Student: Which surface does this minibinder cover on its target, the chemotaxis protein CheX from an unclassified Nocardioides?

Target: MTGTTVDSQIDELSELDVVSVVEEVWATFLGADAFMPLIPLAPGTPAPADPCWDAAITVAGAWQGIIMISLEAGLAHHVTEAMLGLEPGGEHSTEDVVDAVGELVNVIGGNIKGLVPGPSKLSLPMVARAPIRVSSLVELVRLPLAWGEHQLALVVGVPAGGDSVEVGT

Starting binder: DEIVIEDEEGLRIRIEKDEDGRPVIELEFPSEEAAANFAKDFEDLEIAIADGADFEELLARFQ

A model of the two together, with the target as the first chain:
């Protein structure tokens, strides 16, 4: 019964817990604009496509997994502006976006790490202005979300050892 | 046709074109084990992607 480890990790992390993490982090980072709620979208809603900003971070240890976020590009810029204390549309660099999106996924990842059995370690984040996919991923939680007119998606998953497993559908 | 980069932890990064010729990044873990510091080994790649390099530019840079 080699599949028991994946099933055990499913039981240790609930969708509601992950939603709570995202809402808390969102309020922290976007506080002045927090009057707009995060709205869950239908489960089959695809992740934001180009232009997008994707980020990934891993948890390694007693619990092992990957946390991925896809942000509509306009939203990634809003997050960056909020973190820098800029007015909407304020100038910032591409490197500023990388830093902001990386910090966002790092904070989300740190909170999820606190929900799963330890000890464990977070990786550094990877940030790309391109879709990031994980081969052979078993999705534990998938949250397509809207924030105002913007879309994002969060995925928490575990890699599985099969080449035939579809990722990011 | 594709760029493949592997770190010392065994994480593999594959970059392919999509239907429109744009890069798509695929992370491959060699087993059920997650890599702890995968992004550190790929900092130059991250910068190139963030600057909007297309697939042909990435191929030339990381060949």
């Amino acid at each position: 019964m080699t599949g028991t480890t994946v099933d055990s990790q499913i039981d240790e992390l609930s969708e509601l817990d992950v939603v709570s993490v995202v809402e808390e982090v969102w309020a922290t980072f976007l506080g002045a604009d927090a009057f707009m709620p995060l709205i869950p979208l239908a489960p089959g809603t695809p992740a934001p496509a180009d232009p997008c900003w994707d980020a990934a971070i891993t948890v390694a240890g007693a619990w092992q997994g990957i946390i991925m976020i896809s942000l509509e590009a306009g939203l990634a810029h809003h997050v960056t502006e909020a973190m820098l204390g800029l007015e909407p549309g304020g100038e910032h660099s591409t490197e500023d976006v990388v830093d902001a999106v990386g910090e966002l996924v790092n904070v989300i990842g740190g909170n999820i790490k606190g929900l799963v059995p330890g000890p464990s370690k977070l990786s550094l984040p990877m940030v790309a202005r391109a879709p990031i996919r994980v081969s052979s991923l078993v999705e534990l939680v998938r949250l397509p979300l809207a924030w105002g007119e913007h879309q994002l998606a969060l995925v928490v998953g575990v890699p599985a050892g099969g080449d035939s497993v579809e990722v990011g559908t | 046709d594709e760029i493949v980069i592997e770190d010392e932890e065994g994480l593999r990064i594959r970059i392919e074109k999509d239907e429109d010729g744009r890069p798509v990044i695929e992370l491959e873990f060699p087993s059920e084990e997650a890599a702890a510091n995968f992004a550190k080994d790929f900092e130059d790649l991250e910068i190139a992607i963030a600057d909007g390099a297309d697939f042909e530019e990435l191929l030339a840079r990381f060949q």

Tutor: The binder's third strand pairs with the target's edge around Pro131 to Ser135, while binder Phe29 and Phe38 lie against the neighboring sheet, near target Thr58. All structures and outcomes here are computed, and none is measured at the bench.

Student: What does A35I do?

Tutor: It is computed to be favorable and becomes the best design so far. Like alanine in this first-helix position, binder Ile35 makes a backbone hydrogen bond to target Thr58, but it also packs against Thr58 and Pro159. That added nonpolar contact probably helps, though the binder also shifts.

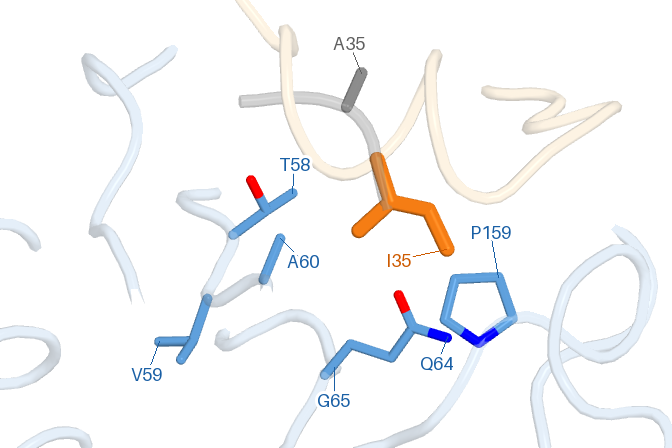
A35I near target Thr58 and Pro159, with the old side chain gray, the new one orange and target residues blue. The close-ups each come from a single predicted structure, whose polar contacts are dashed; only those that persist from model to model count as bonds in the text.

Student: And D18L+L27P+E28I?

Tutor: It ranks about level, so we keep the previous design. Binder Pro27, lacking an amide hydrogen, loses leucine's backbone bonds to target Arg133 and Ser135 but still rests on Ile132 and Val134. Binder Ile28 leaves Ser135, and Leu18 only grazes the target. The contacts don't explain this tolerance.

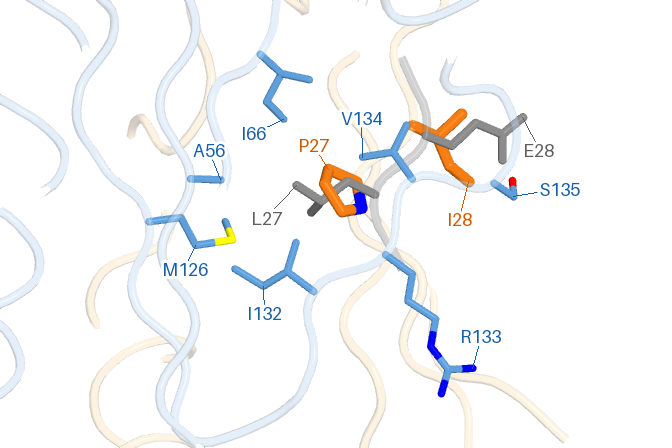
L27P and E28I beside target Ile132 to Ser135.

Student: How does I13K+F29W+F38L fare?

Tutor: It is a far poorer predicted binder, with no reliable placement. Binder Ile13 only brushes the target, whereas Phe29 and Phe38 both pack extensively. Tryptophan may be too bulky for the site by target Ile66 and Pro159, but no change is isolated.

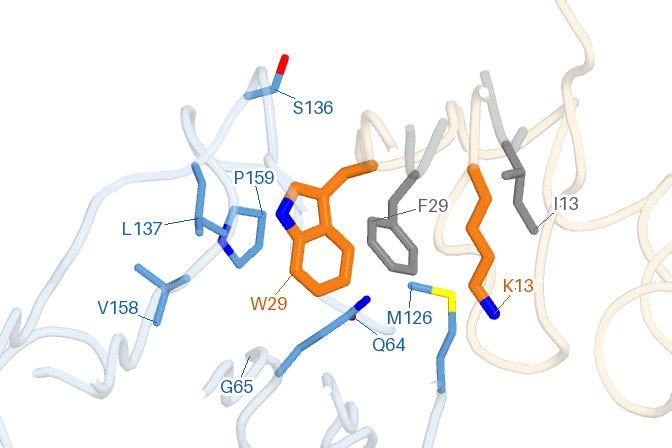
F29W and I13K with target Gln64, Met126 and Pro159.

Student: What about I35A+K40F+E43V+E46V?

Tutor: It ranks far lower. Binder residue 35 loses steady contact, and Val46 cannot replace glutamate's hydrogen bond to the backbone of target Val127. Binder Phe40 gains packing on target Met126, apparently too little compensation, while residue 43 stays clear.

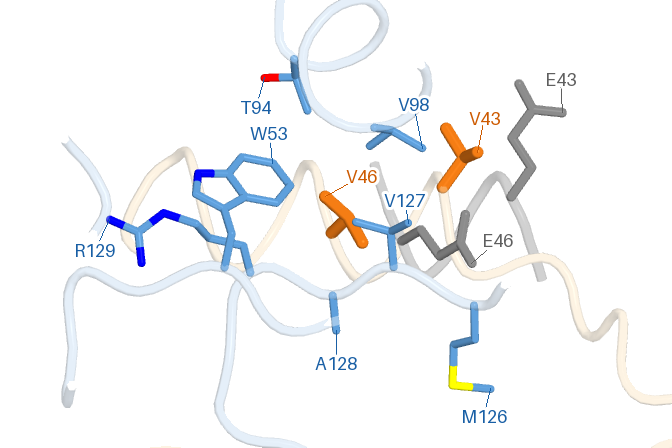
E46V and E43V near target Met126, Val127 and Ala128.

Student: Suppose we take V24L+F29Y+E46D+A50S.

Tutor: Predicted binding is much weaker, and the complex is uncertain. Binder Tyr29 would bring a hydroxyl into a largely nonpolar site, and the shorter Asp46 might not reach target Val127. Disturbed packing at binder positions 24 and 50 could also contribute.

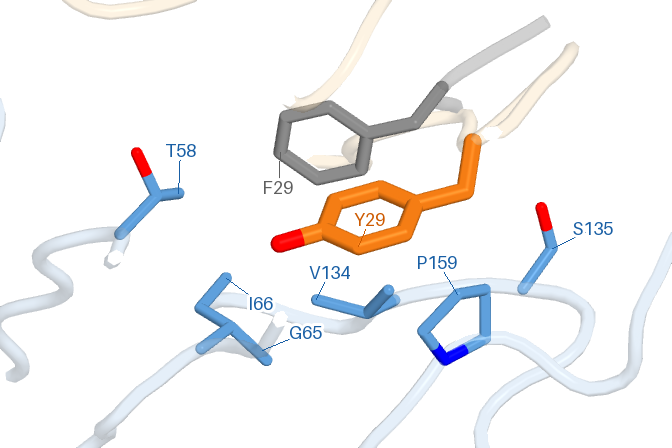
F29Y among target Thr58, Ile66, Val134 and Pro159.

Student: What happens with L27V+F29V+E32N+A50D?

Tutor: This is computed to be strongly unfavorable. Binder Val27 keeps the strand pairing but loses target Met126 and Ile132, and Val29 reaches only Pro159. Binder Asn32 drops a hydrogen bond to target Gln64, and residue 50 leaves Trp53. Lost hydrophobic packing seems a likely cause.

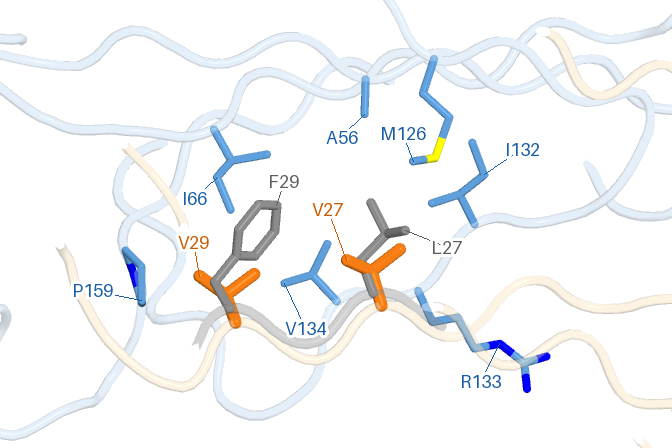
L27V and F29V near target Ile66, Ile132, Val134 and Pro159.

Student: And R22P+E26M+F29V+F38Y?

Tutor: It ranks far lower, without a dependable pose. Proline cannot keep binder Arg22's salt bridge to target Asp50, methionine is a poor substitute for Glu26's hydrogen bond to target Ser135, and both phenylalanines are altered. Blame can't be apportioned.

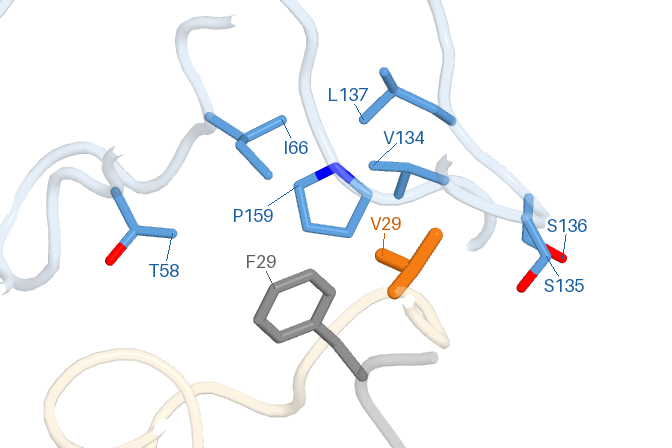
F29V with target Thr58, Ile66, Val134 and Pro159.

Student: Where does R22K+I25V+P30F+A39G land?

Tutor: It is a better predicted binder and is now the best design so far. Binder Lys22 preserves the salt bridge, and Val25 preserves backbone pairing with target Pro131 and Arg133. In the binder's loops, Phe30 and Gly39 merely skim the target, so the contacts leave the gain unexplained.

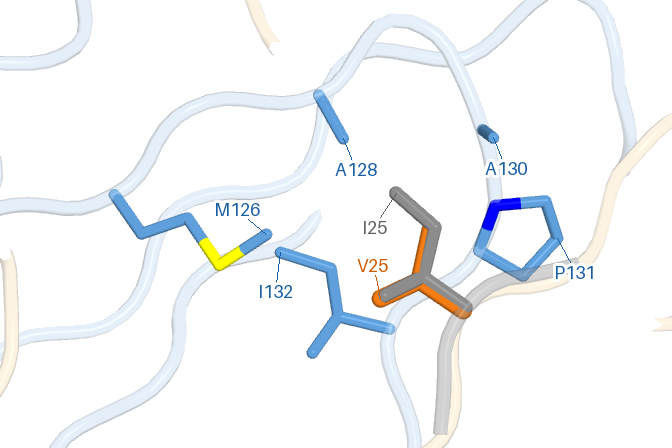
I25V beside target Pro131 and Ile132.

Student: What does E56Q do?

Tutor: It is predicted to be harmless but no help, and isn't kept. Neither side chain in this third-helix position steadily contacts the target.

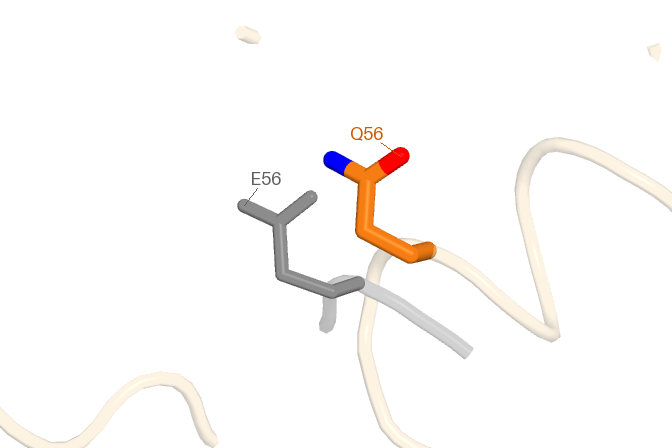
E56Q, with no target residue close enough to draw.

Student: How about A36E+F42V+E43S?

Tutor: Predicted binding is stronger, making this the best design so far. Binder Glu36 packs on target Ala60, which alanine only grazes, Val42 keeps phenylalanine's contact with target Met126, and Ser43 stays clear. Binder Phe38 also gains a backbone hydrogen bond with target Leu124. A better-seated loop may help, though no single change can be credited.

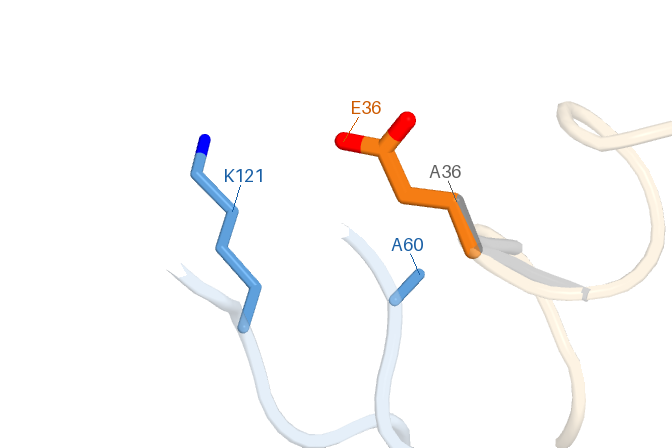
A36E near target Ala60 and Lys121.

Student: And V25I+I35A+G39V?

Tutor: That ranks much lower. Binder Ile25 behaves like valine, but Ala35 gives up packing on target Thr58 and Pro159. Binder Val39 presses on target Ser123, and the backbone bond to Leu124 disappears. Perhaps that loop needs a small residue.

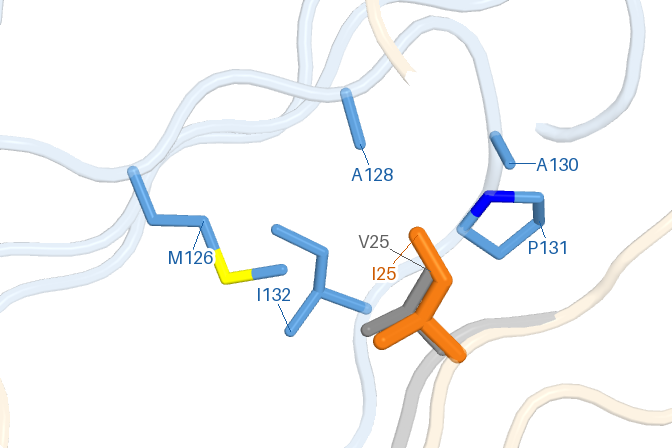
V25I beside target Ala130, Pro131 and Ile132.

Student: What comes of V25G+L27M+F30N+E32L?

Tutor: It is predicted to be very harmful, with no trustworthy arrangement. Binder Val25 and Leu27 both cover target Ile132, and glycine would remove some of that cover and could loosen the strand. The other changes remain possible culprits.

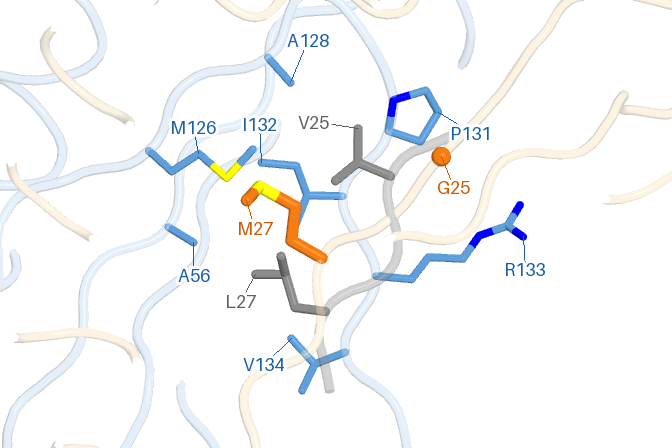
L27M and V25G overlaid on the earlier design's pose, near target Ile132 and Val134.

Student: What about E28S+L59I+Q63N?

Tutor: It is a poorer predicted binder. Binder Ser28 gains a hydrogen bond to target Ser135 while binder Glu26 loses its own, and positions 59 and 63 make no steady contact. That exchange doesn't clearly explain the decline.

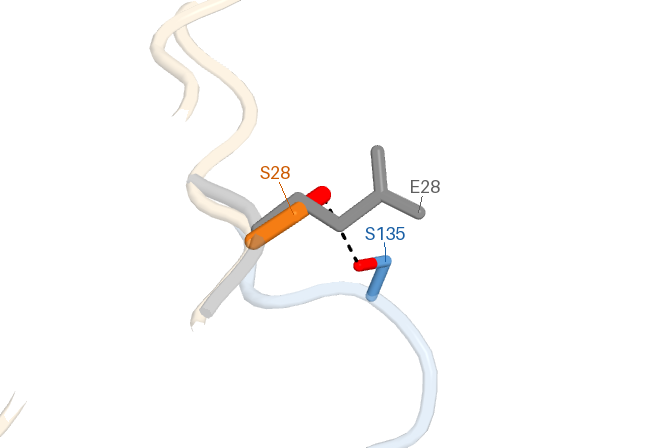
E28S beside target Ser135.

Student: How does K22R+I35V+I49S+A50P compare?

Tutor: Predicted binding is far weaker, and the binder shifts. Its Arg22 retains the salt bridge, but Val35 no longer reaches target Pro159. Binder Ser49 and Pro50 lose the second helix's contacts with target Arg129 and Trp53, and proline may distort that helix.

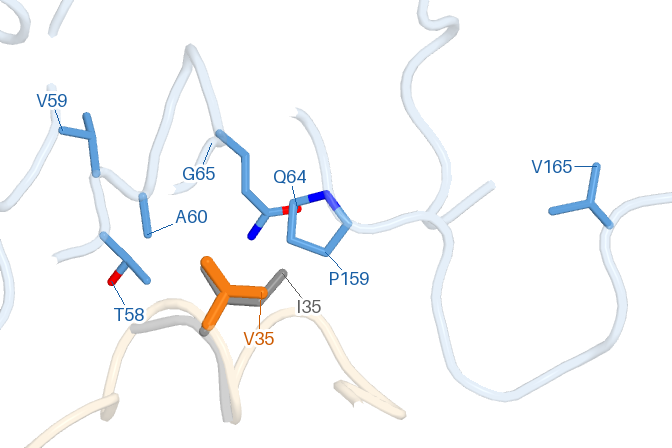
I35V near target Thr58, Gln64 and Pro159.

Student: And I35S+F38V+I47V?

Tutor: It is computed to be highly unfavorable, and its placement is uncertain. Each change shrinks a side chain that packs: binder Ile35 on target Pro159, Phe38 on the sheet, and Ile47 on target Glu95. Together they probably leave too little nonpolar contact.

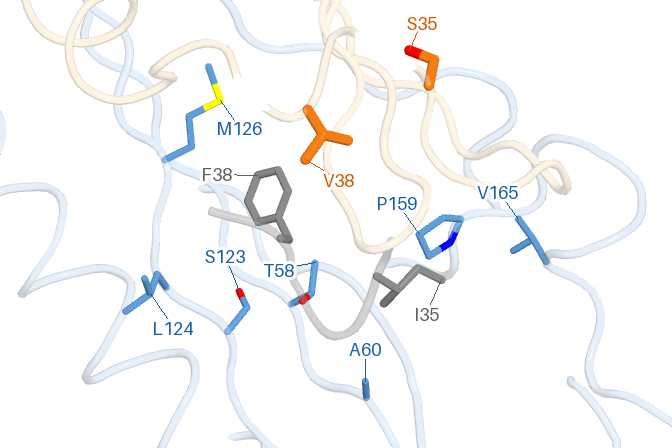
F38V and I35S overlaid on the earlier design's pose, near target Thr58, Met126 and Pro159.

Student: What does P23W+S31N+D51H give?

Tutor: It ranks far lower. Binder His51 trades aspartate's hydrogen bond to target Thr94 for one to Glu95, while Trp23 scarcely meets the target and Asn31 stays clear. Packing on target Pro131 and the backbone bond to Leu124 vanish, so the harm may be indirect.

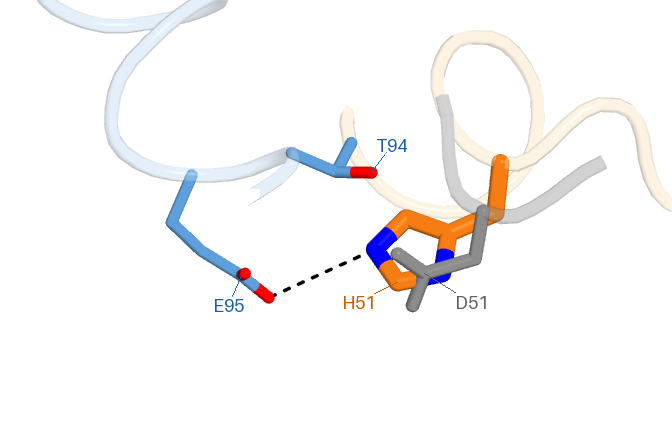
D51H beside target Thr94 and Glu95.

Student: And F38L?

Tutor: Predicted binding is essentially unchanged, so phenylalanine stays. Binder Leu38 loses target Ser123 but keeps Ala56, Ile57, Thr58, Met126 and the backbone bond to Leu124. A ring seems unnecessary here, which points suspicion for I13K+F29W+F38L toward its other changes, although the background differs.

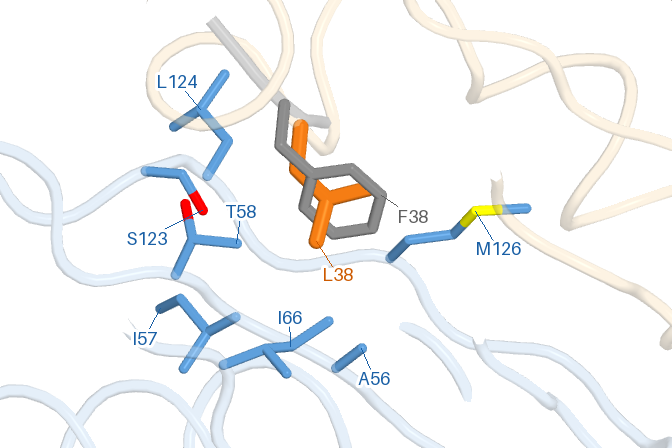
F38L against target Ala56, Ile57, Thr58 and Met126.

Student: Which design is best overall?

Tutor: The one carrying R22K+I25V+P30F+A35I+A36E+A39G+F42V+E43S, which ranks far higher than the start and has a confidently predicted interface.

Final binder: DEIVIEDEEGLRIRIEKDEDGKPVVELEFFSEEAIENFGKDVSDLEIAIADGADFEELLARFQ

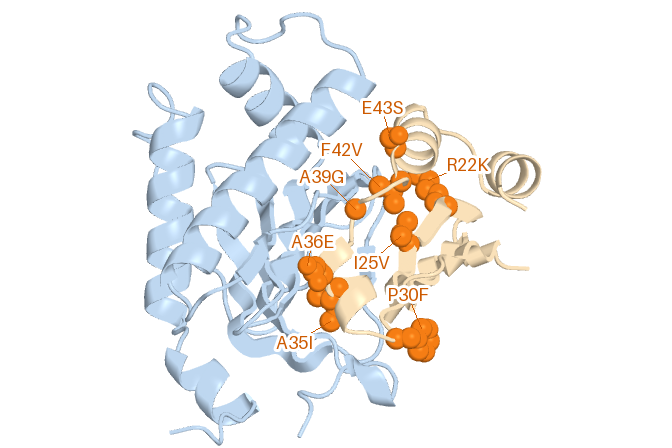
The final complex, with the target pale blue, the binder pale orange and side chains differing from the start as orange spheres.

Student: So what does this target want?

Tutor: The predictions favor a strand paired with target Pro131 to Ser135, with binder Val25 and Leu27 covering Ile132. Beside it they favor hydrophobic side chains: binder Phe29 against target Ile66 and Val134, Ile35 reaching Thr58 and Pro159, and phenylalanine or leucine at binder position 38. Around that core, the preferred designs have a positive residue at 22 facing target Asp50, Glu46 bonding to target Val127's backbone, and Ile49 and Ala50 against target Arg129 and Trp53.

They argue against replacing binder Phe29, shrinking Ile35, or putting proline or polar residues at binder positions 49 and 50. Those warnings come mostly from combined changes, so the evidence for any one position is less certain.